# Mutations of an antibody Fv against a Pseudomonas DUF2511 protein

The site on the Pseudomonas DUF2511 domain-containing protein posed a mixed chemical problem. Its loops presented hydrophobic side chains and exposed backbone beside acidic and basic residues, so a binder had to cover nonpolar surface while accommodating nearby charge.

Target: MLKEMVGTGLLLAAFALVGCSGQDEGKEVSAKDFGDDWPFTVSSVQLFCEPNPPKAFMKAPDGSFYALNASAKRFAQQRGWLEVKRVLKPSRWIEGVPADYLTISQQAIELCPQS

Starting Fv: VH: EVQLVESGGGLIQPGGSLRLSCVVSGFDIDDSGISWIRQAPGKGLEWVSVIHWVGVTLYADSVKGRFTISRDSSQNTLYLQMNSLRAEDTAVYYCARLYGRNFAWGQGTLVTVSS VL: DIQMTQSPSPLSASVGDRVTITCQASQDVRKFVNWYQQKPGKAPKLLIHDASKLQAGVPSRFSGSGSGTDFTFTISSLQPEDIATYYCQQNLSFPLTFGGGTKVEIK

Folding the sequences together gives this model.
Amino acid sequence: MLKEMVGTGLLLAAFALVGCSGQDEGKEVSAKDFGDDWPFTVSSVQLFCEPNPPKAFMKAPDGSFYALNASAKRFAQQRGWLEVKRVLKPSRWIEGVPADYLTISQQAIELCPQS
Amino acid sequence: EVQLVESGGGLIQPGGSLRLSCVVSGFDIDDSGISWIRQAPGKGLEWVSVIHWVGVTLYADSVKGRFTISRDSSQNTLYLQMNSLRAEDTAVYYCARLYGRNFAWGQGTLVTVSS
Amino acid sequence: DIQMTQSPSPLSASVGDRVTITCQASQDVRKFVNWYQQKPGKAPKLLIHDASKLQAGVPSRFSGSGSGTDFTFTISSLQPEDIATYYCQQNLSFPLTFGGGTKVEIK
């Protein structure tokens, strides 16, 4: 019991350490800044970008990470990034679909170096 | 850095068909809803169609059943297939990103439907 | 469908004048109104979203106000480069609909 939990915890901690490098300094964005256009079910997130190619992702208040663009989604399994749909509100415009979040994704992409 | 470039416009007879293209750069077409907007010569702007980032489509009543919006993720390209064209479809057609706060417009392509 | 009624059209004013354009929605659109500037031969440019929020890089002489059904767009001191057609657009629901436009000319 304890050995298996310790082994699992160590592997999770190793992933957390790799995923935490530079992540504590992400760009904070919040519902206050966006009002009714805020697309997430949480009130604030921290935005990040991993270059080459630009991979936009965010950290929720519970510590979970979410992929925000197509490039990040392709790497999501390797990085431990969750599907953003889990934290999206319903769309204001189209019944039965999640909210659009591109504005947030673009702000994250801007954190990567420009060419 | 974000660009939307329309093409495929031209002169066509009533009842004809035409396919418009919009090549997108600066973001992945699968990450955002994108609309077609048209403007008849000397007239105002009319929304035509949208494809949501999850793939759901909507159409203006004036084009339902005649126009089909689609996208090709591998080419980062939006399409508008226009069938059973009428004189009142004569317009400059824009592709545009109208979701959230990060709006972008192409420069348009002219479609002229005339005998 | 939500109709957007825009006035005046056209509008003539002198450089330095305060220009006011109004837009009335056929039903409550809350604050979800955008304002665009369009110059001849060019695509529309978003100036203001959510009735009053100025886009980055847009000069501070442009402003907007209103909620519900009545909306106002203002140029505090008209400049020569502001000659264009201005459109309001409701962004509450599909189909997205635009006002008829206000062509602003220098007198």

Every structure and outcome here reflects a computed view of the interface, and none was measured in a laboratory. Numbering is sequential along each chain and follows no antibody scheme. Binder residues are marked heavy or light, and all others belong to the target. Each variant was compared with the parent sequence, the best design up to that point.

Variant 1. Heavy Leu58Ser/light Asn91Ile replaced a leucine resting against target Ile94 and an asparagine whose backbone hydrogen-bonded to Trp93. The prediction: a far worse binder. No reliable pose emerged, so the contacts could not explain the loss.

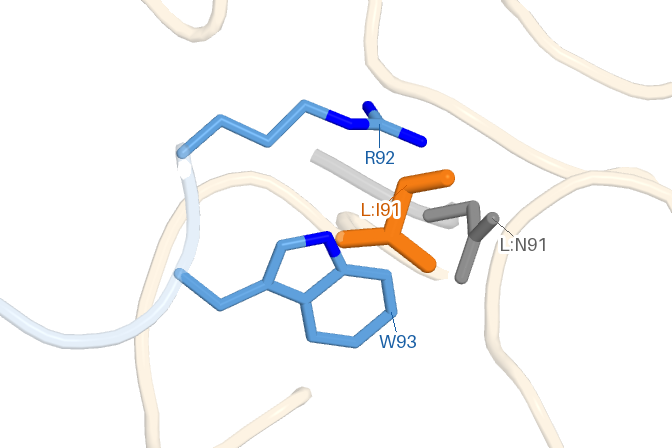
Light Asn91Ile near target Arg92 and Trp93, with the old side chain gray, the new one orange and target residues blue. Here and below, any dashes link polar atoms that lie close in one sampled model; some don't hold up in repeat predictions, and the text doesn't count them.

Variant 2. Heavy Tyr99Met replaced a CDR-H3 ring lying against target Asp100. The computed verdict was beneficial, and the mutation entered the parent sequence. Methionine kept that contact and also reached Trp93, probably because its flexible, nonpolar chain could fit against the indole.

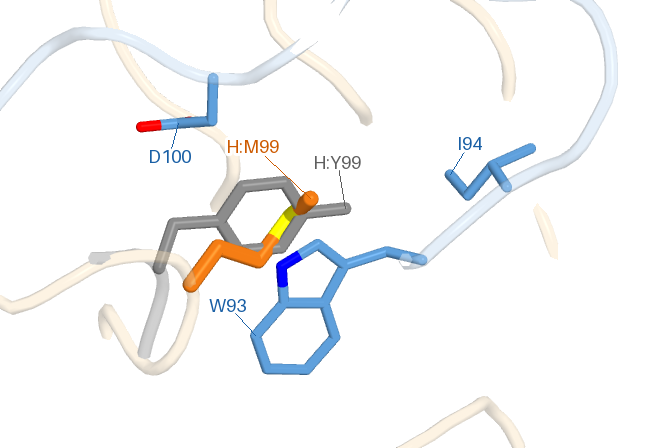
Heavy Tyr99Met with target Trp93, Ile94 and Asp100.

Variant 3. Heavy Leu98Lys/light Phe32Met changed a leucine that grazed target Trp93 and a ring that lay against Arg92. Given these mutations, binding was expected to be greatly diminished. Lysine met Trp93, but methionine only brushed Asp36 and Arg92, and heavy Arg101 lost hydrogen bonds to Phe34 and Thr103. Either the added charge or the missing ring may have shifted the interface.

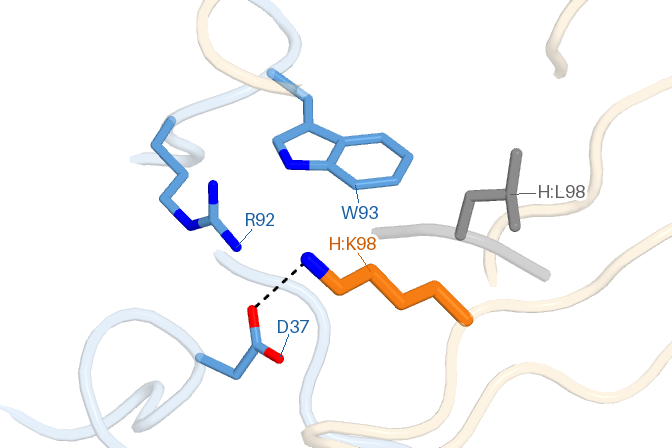
Heavy Leu98Lys with target Asp37, Arg92 and Trp93, the old binder laid onto the new pose.

Variant 4. Heavy Trp53Phe/light Leu92Phe altered a tryptophan that contacted target Leu88, Pro98, Asp100 and Tyr101 and hydrogen-bonded to the Ala99 backbone, and a leucine whose backbone bonded to Arg92. A worse binder was predicted. The light-chain backbone bond survived, but heavy Phe53 lost Leu88 and the Ala99 bond, plausibly because its smaller ring lacks an NH donor. Light Lys31 also lost its salt bridge to Asp36.

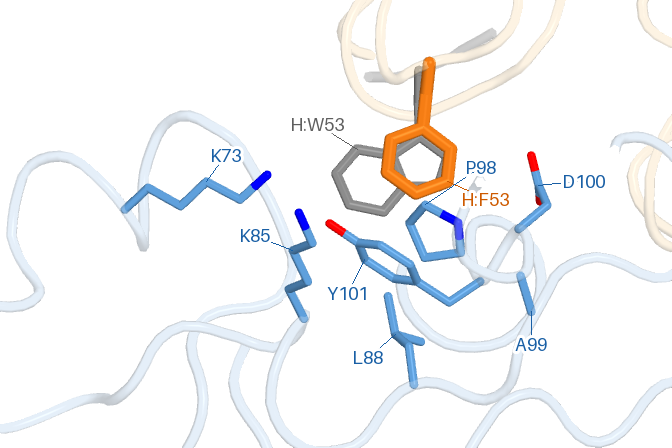
Heavy Trp53Phe with target Leu88, Pro98, Ala99, Asp100 and Tyr101.

Variant 5. Heavy Gly33Asn/light Leu92Ser changed residues whose backbones hydrogen-bonded to target Asp100 and Arg92, respectively. The modelled effect was detrimental. Both bonds disappeared, leaving only marginal contact with Asp100 and Trp93. A side chain in place of glycine may have hindered close approach, although neither mutation was tested alone.

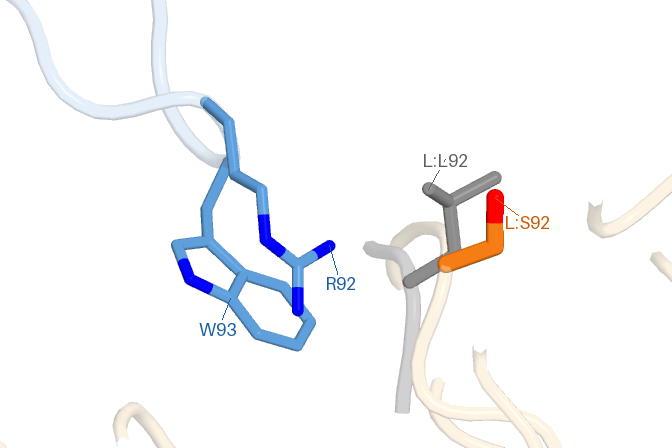
Light Leu92Ser with target Arg92 and Trp93.

Variant 6. Heavy Trp53Asn/heavy Leu98Thr replaced the indole set against target Leu88 and the Pro98–Tyr101 stretch, and the leucine grazing Trp93. Binding was expected to be much diminished. Neither new residue held a stable contact, and heavy Gly33 lost its bond to Asp100. Small polar side chains probably could not cover the same surface.

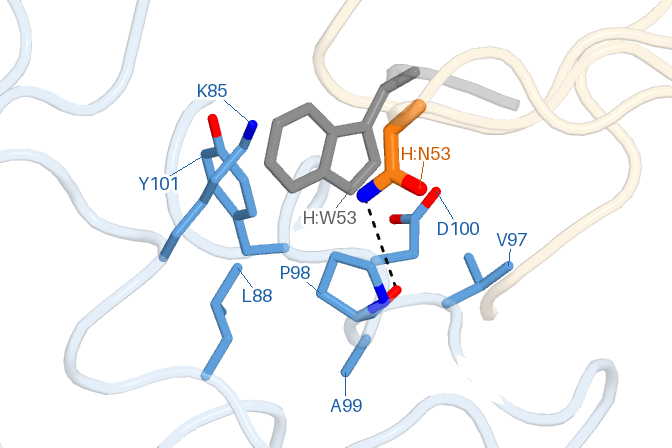
Heavy Trp53Asn with target Leu88 and Pro98 through Tyr101.

Variant 7. Heavy Gly100Val/light Phe94Leu changed a glycine just reaching target Trp93 and Thr103 and a ring contacting Trp93 and Ile94. The prediction: essentially no change in binding, and neither mutation was kept. Valine met Asp100, Leu102 and Thr103, while leucine retained the ring's partners. Heavy Asn102 lost its bond to the Thr103 backbone, perhaps offsetting the added packing.

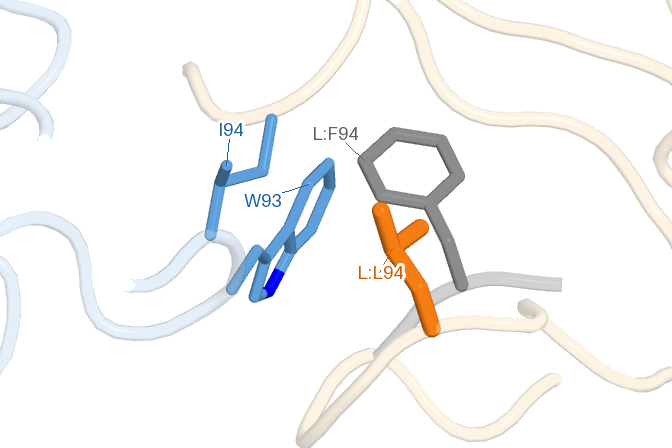
Light Phe94Leu with target Trp93 and Ile94.

Variant 8. Heavy Phe27His replaced a CDR-H1 ring in faint contact with target Gln106. The computed verdict was inconsequential, and the parent sequence stood. Histidine rested against Leu102, while heavy Asn102 loosened its hold on Thr103, suggesting an even trade.

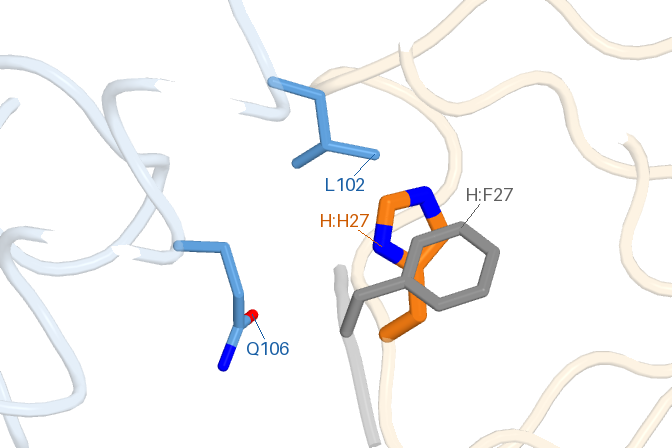
Heavy Phe27His with target Leu102 and Gln106.

Variant 9. Heavy His52Trp/light Phe94Leu changed a CDR-H2 histidine that touched target Ile94 and Val97 and bonded to the Pro98 backbone, and the ring against Trp93 and Ile94. Given this pair, improved binding was expected, and both were carried forward. Tryptophan kept the histidine's contacts and added Ser91, Trp93, Ala99 and Asp100, while leucine held only Ile94. Heavy Arg97 gained a salt bridge to Asp100. The indole plausibly covered more of the loop while still donating a hydrogen bond, though its contribution was not isolated.

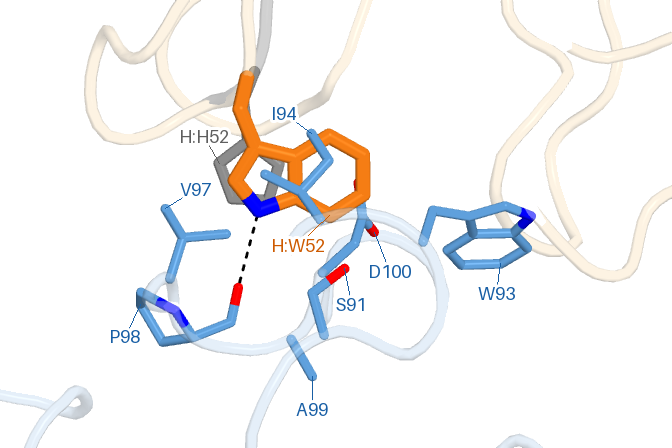
Heavy His52Trp with target Ser91, Trp93, Ile94 and Val97 through Asp100.

Variant 10. Heavy Trp53Arg/heavy Met99His replaced the indole against target Lys85, Leu88 and Pro98–Tyr101, and the methionine then touching Trp93 and Ile94. A far worse binder was predicted. The pose was too uncertain to assign contacts, but both mutations put polar groups where nonpolar packing may have been needed.

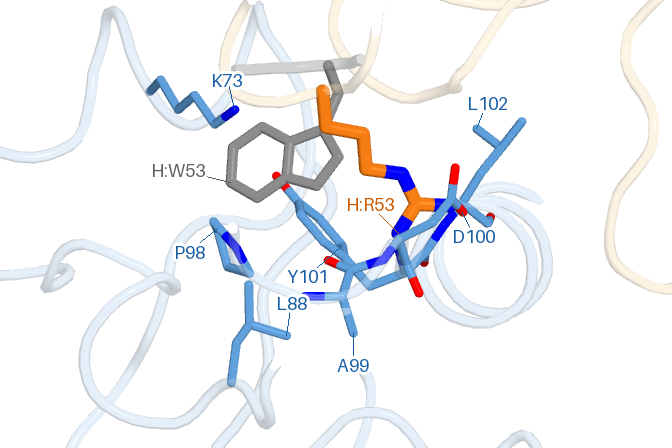
Heavy Trp53Arg laid onto the earlier design's pose, with target Lys73, Leu88 and Pro98 through Leu102.

Variant 11. Heavy Ser32Ala/light Asp50Arg changed a serine hydrogen-bonded to target Asp100 and a CDR-L2 carboxylate close to the similarly charged Asp37. The modelled effect was beneficial, and both joined the parent sequence. Alanine lay against Leu102, and arginine formed salt bridges with Asp36 and Asp37 despite the nearby Arg92. Relief of acid–acid repulsion was a likely contributor, though it could not be separated from the alanine's effect.

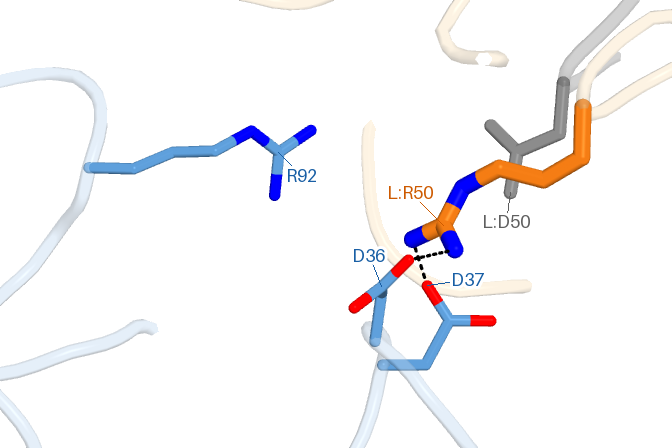
Light Asp50Arg with target Asp36, Asp37 and Arg92.

Variant 12. Heavy Trp52Tyr/light Phe32Trp exchanged the indole that spanned the target Ser91–Asp100 loop and bonded to Pro98, and the ring against Asp36 and Arg92. Binding was expected to be diminished. Light Trp32 kept the same partners, whereas tyrosine hydrogen-bonded to Ser91 and the Asp100 backbone but lost Trp93 and the Pro98 bond. The new bonds may not have compensated, or the larger light-chain ring may have fitted poorly.

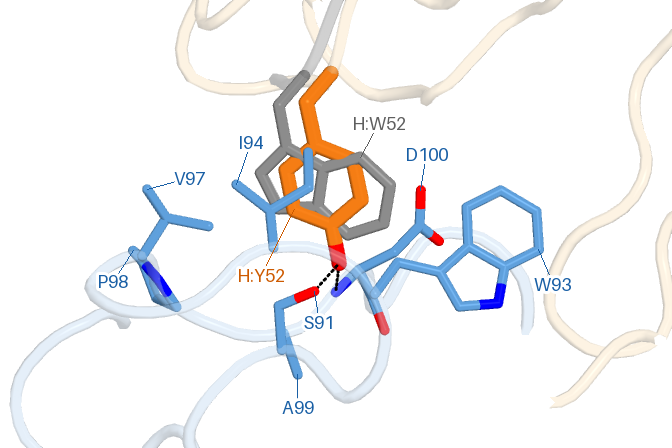
Heavy Trp52Tyr with target Ser91, Trp93, Pro98 and Asp100.

Variant 13. Heavy Phe27Val/heavy Gly100Ala altered a ring on target Leu102 and a glycine skimming Asp37 and Thr103. The prediction: about the same binding, so neither was retained. Valine still reached Leu102 and alanine met Asp100, but heavy Arg101 and heavy Asn102 each lost a hydrogen bond to Thr103. The Leu102 contact apparently did not require a ring.

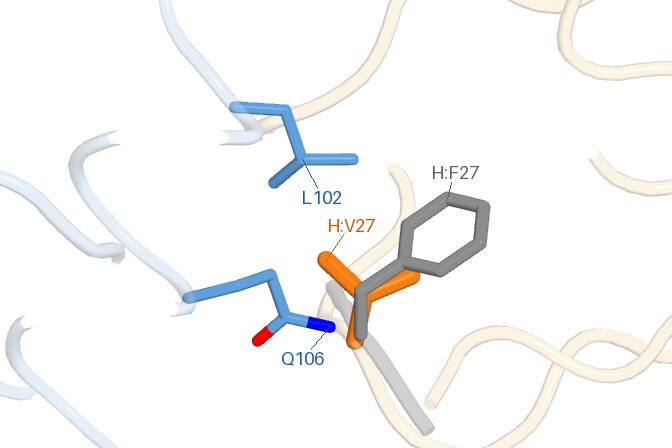
Heavy Phe27Val with target Leu102 and Gln106.

Variant 14. Light Arg50Asn/light Asn91Tyr replaced the arginine paired with target Asp36 and Asp37, and an asparagine whose backbone bonded to Arg92 and Trp93. The computed verdict was inconsequential, leaving the parent sequence unchanged. Tyrosine preserved the backbone bonds. The salt bridges vanished, while light His49 gained a hydrogen bond to Asp37. Avoiding an acid at light position 50 may therefore have mattered more than supplying a base.

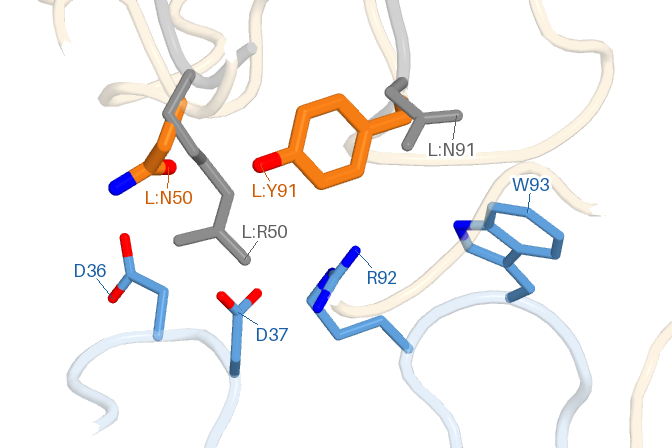
Light Arg50Asn/light Asn91Tyr with target Asp36, Asp37, Arg92 and Trp93.

Variant 15. Heavy Trp52Tyr/heavy Leu58Tyr changed the loop-spanning indole and a nearby leucine, both touching target Ile94. Given these mutations, binding was expected to be sharply diminished. No dependable pose was obtained, so crowding around Ile94 remained only a conjecture.

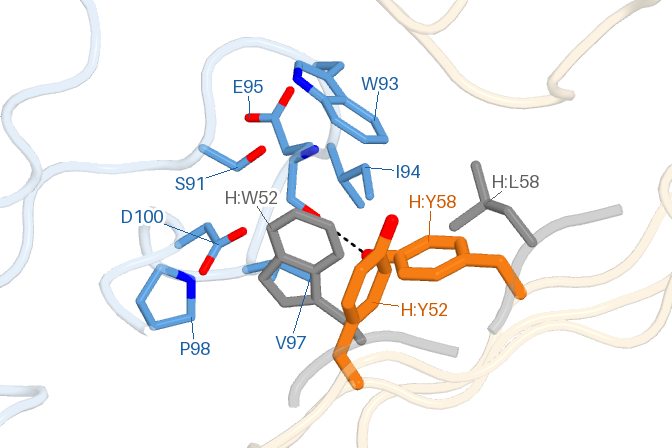
Heavy Trp52Tyr/heavy Leu58Tyr with target Trp93, Ile94, Glu95 and Val97.

Variant 16. Heavy Trp53Gln/light Asn91Leu replaced the indole against target Leu88 and Pro98–Tyr101, and the asparagine bonded through its backbone to Arg92 and Trp93. A far worse binder was predicted. Glutamine retained only Asp100 and Tyr101, leucine merely brushed Trp93, and heavy Gly26 and heavy Gly33 lost their backbone bonds to the target. Weakening both anchoring points probably loosened the wider interface.

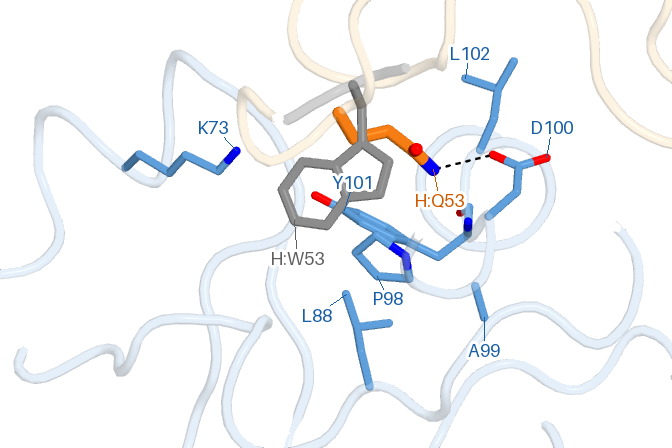
Heavy Trp53Gln with target Leu88, Pro98, Ala99, Asp100 and Tyr101.

The best design was variant 11, which carried heavy Ser32Ala/heavy His52Trp/heavy Tyr99Met and light Asp50Arg/light Phe94Leu. It was predicted to bind far better than the starting Fv, with a confidently modelled interface.

Final Fv: VH: EVQLVESGGGLIQPGGSLRLSCVVSGFDIDDAGISWIRQAPGKGLEWVSVIWWVGVTLYADSVKGRFTISRDSSQNTLYLQMNSLRAEDTAVYYCARLMGRNFAWGQGTLVTVSS VL: DIQMTQSPSPLSASVGDRVTITCQASQDVRKFVNWYQQKPGKAPKLLIHRASKLQAGVPSRFSGSGSGTDFTFTISSLQPEDIATYYCQQNLSLPLTFGGGTKVEIK

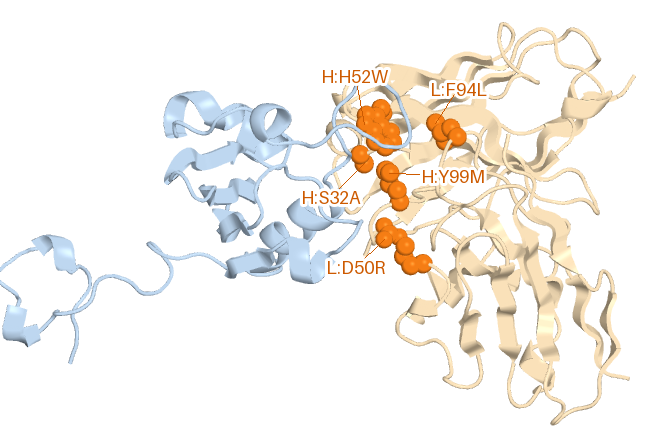
The final complex, with the target pale blue, the binder pale orange and side chains that differ from the start as orange spheres.

Overall, the predictions favored tryptophans at heavy positions 52 and 53, where broad rings covered the target's Leu88–Tyr101 region and hydrogen-bonded to its backbone. They also favored flexible, nonpolar methionine at heavy 99 against Trp93, the only improvement traced to a single mutation. Light 50, facing Asp36 and Asp37, appeared to suit a basic or neutral residue, while heavy 27, heavy 100 and light 94 tolerated the substitutions tried.

The predictions argued against smaller or more polar replacements for either tryptophan and against an acid at light 50, although this evidence came from paired mutations. With the same caution, they favored keeping glycine at heavy 33, leucines at heavy 58, heavy 98 and light 92, phenylalanine at light 32, and the CDR-L3 backbone bonds to Arg92 and Trp93.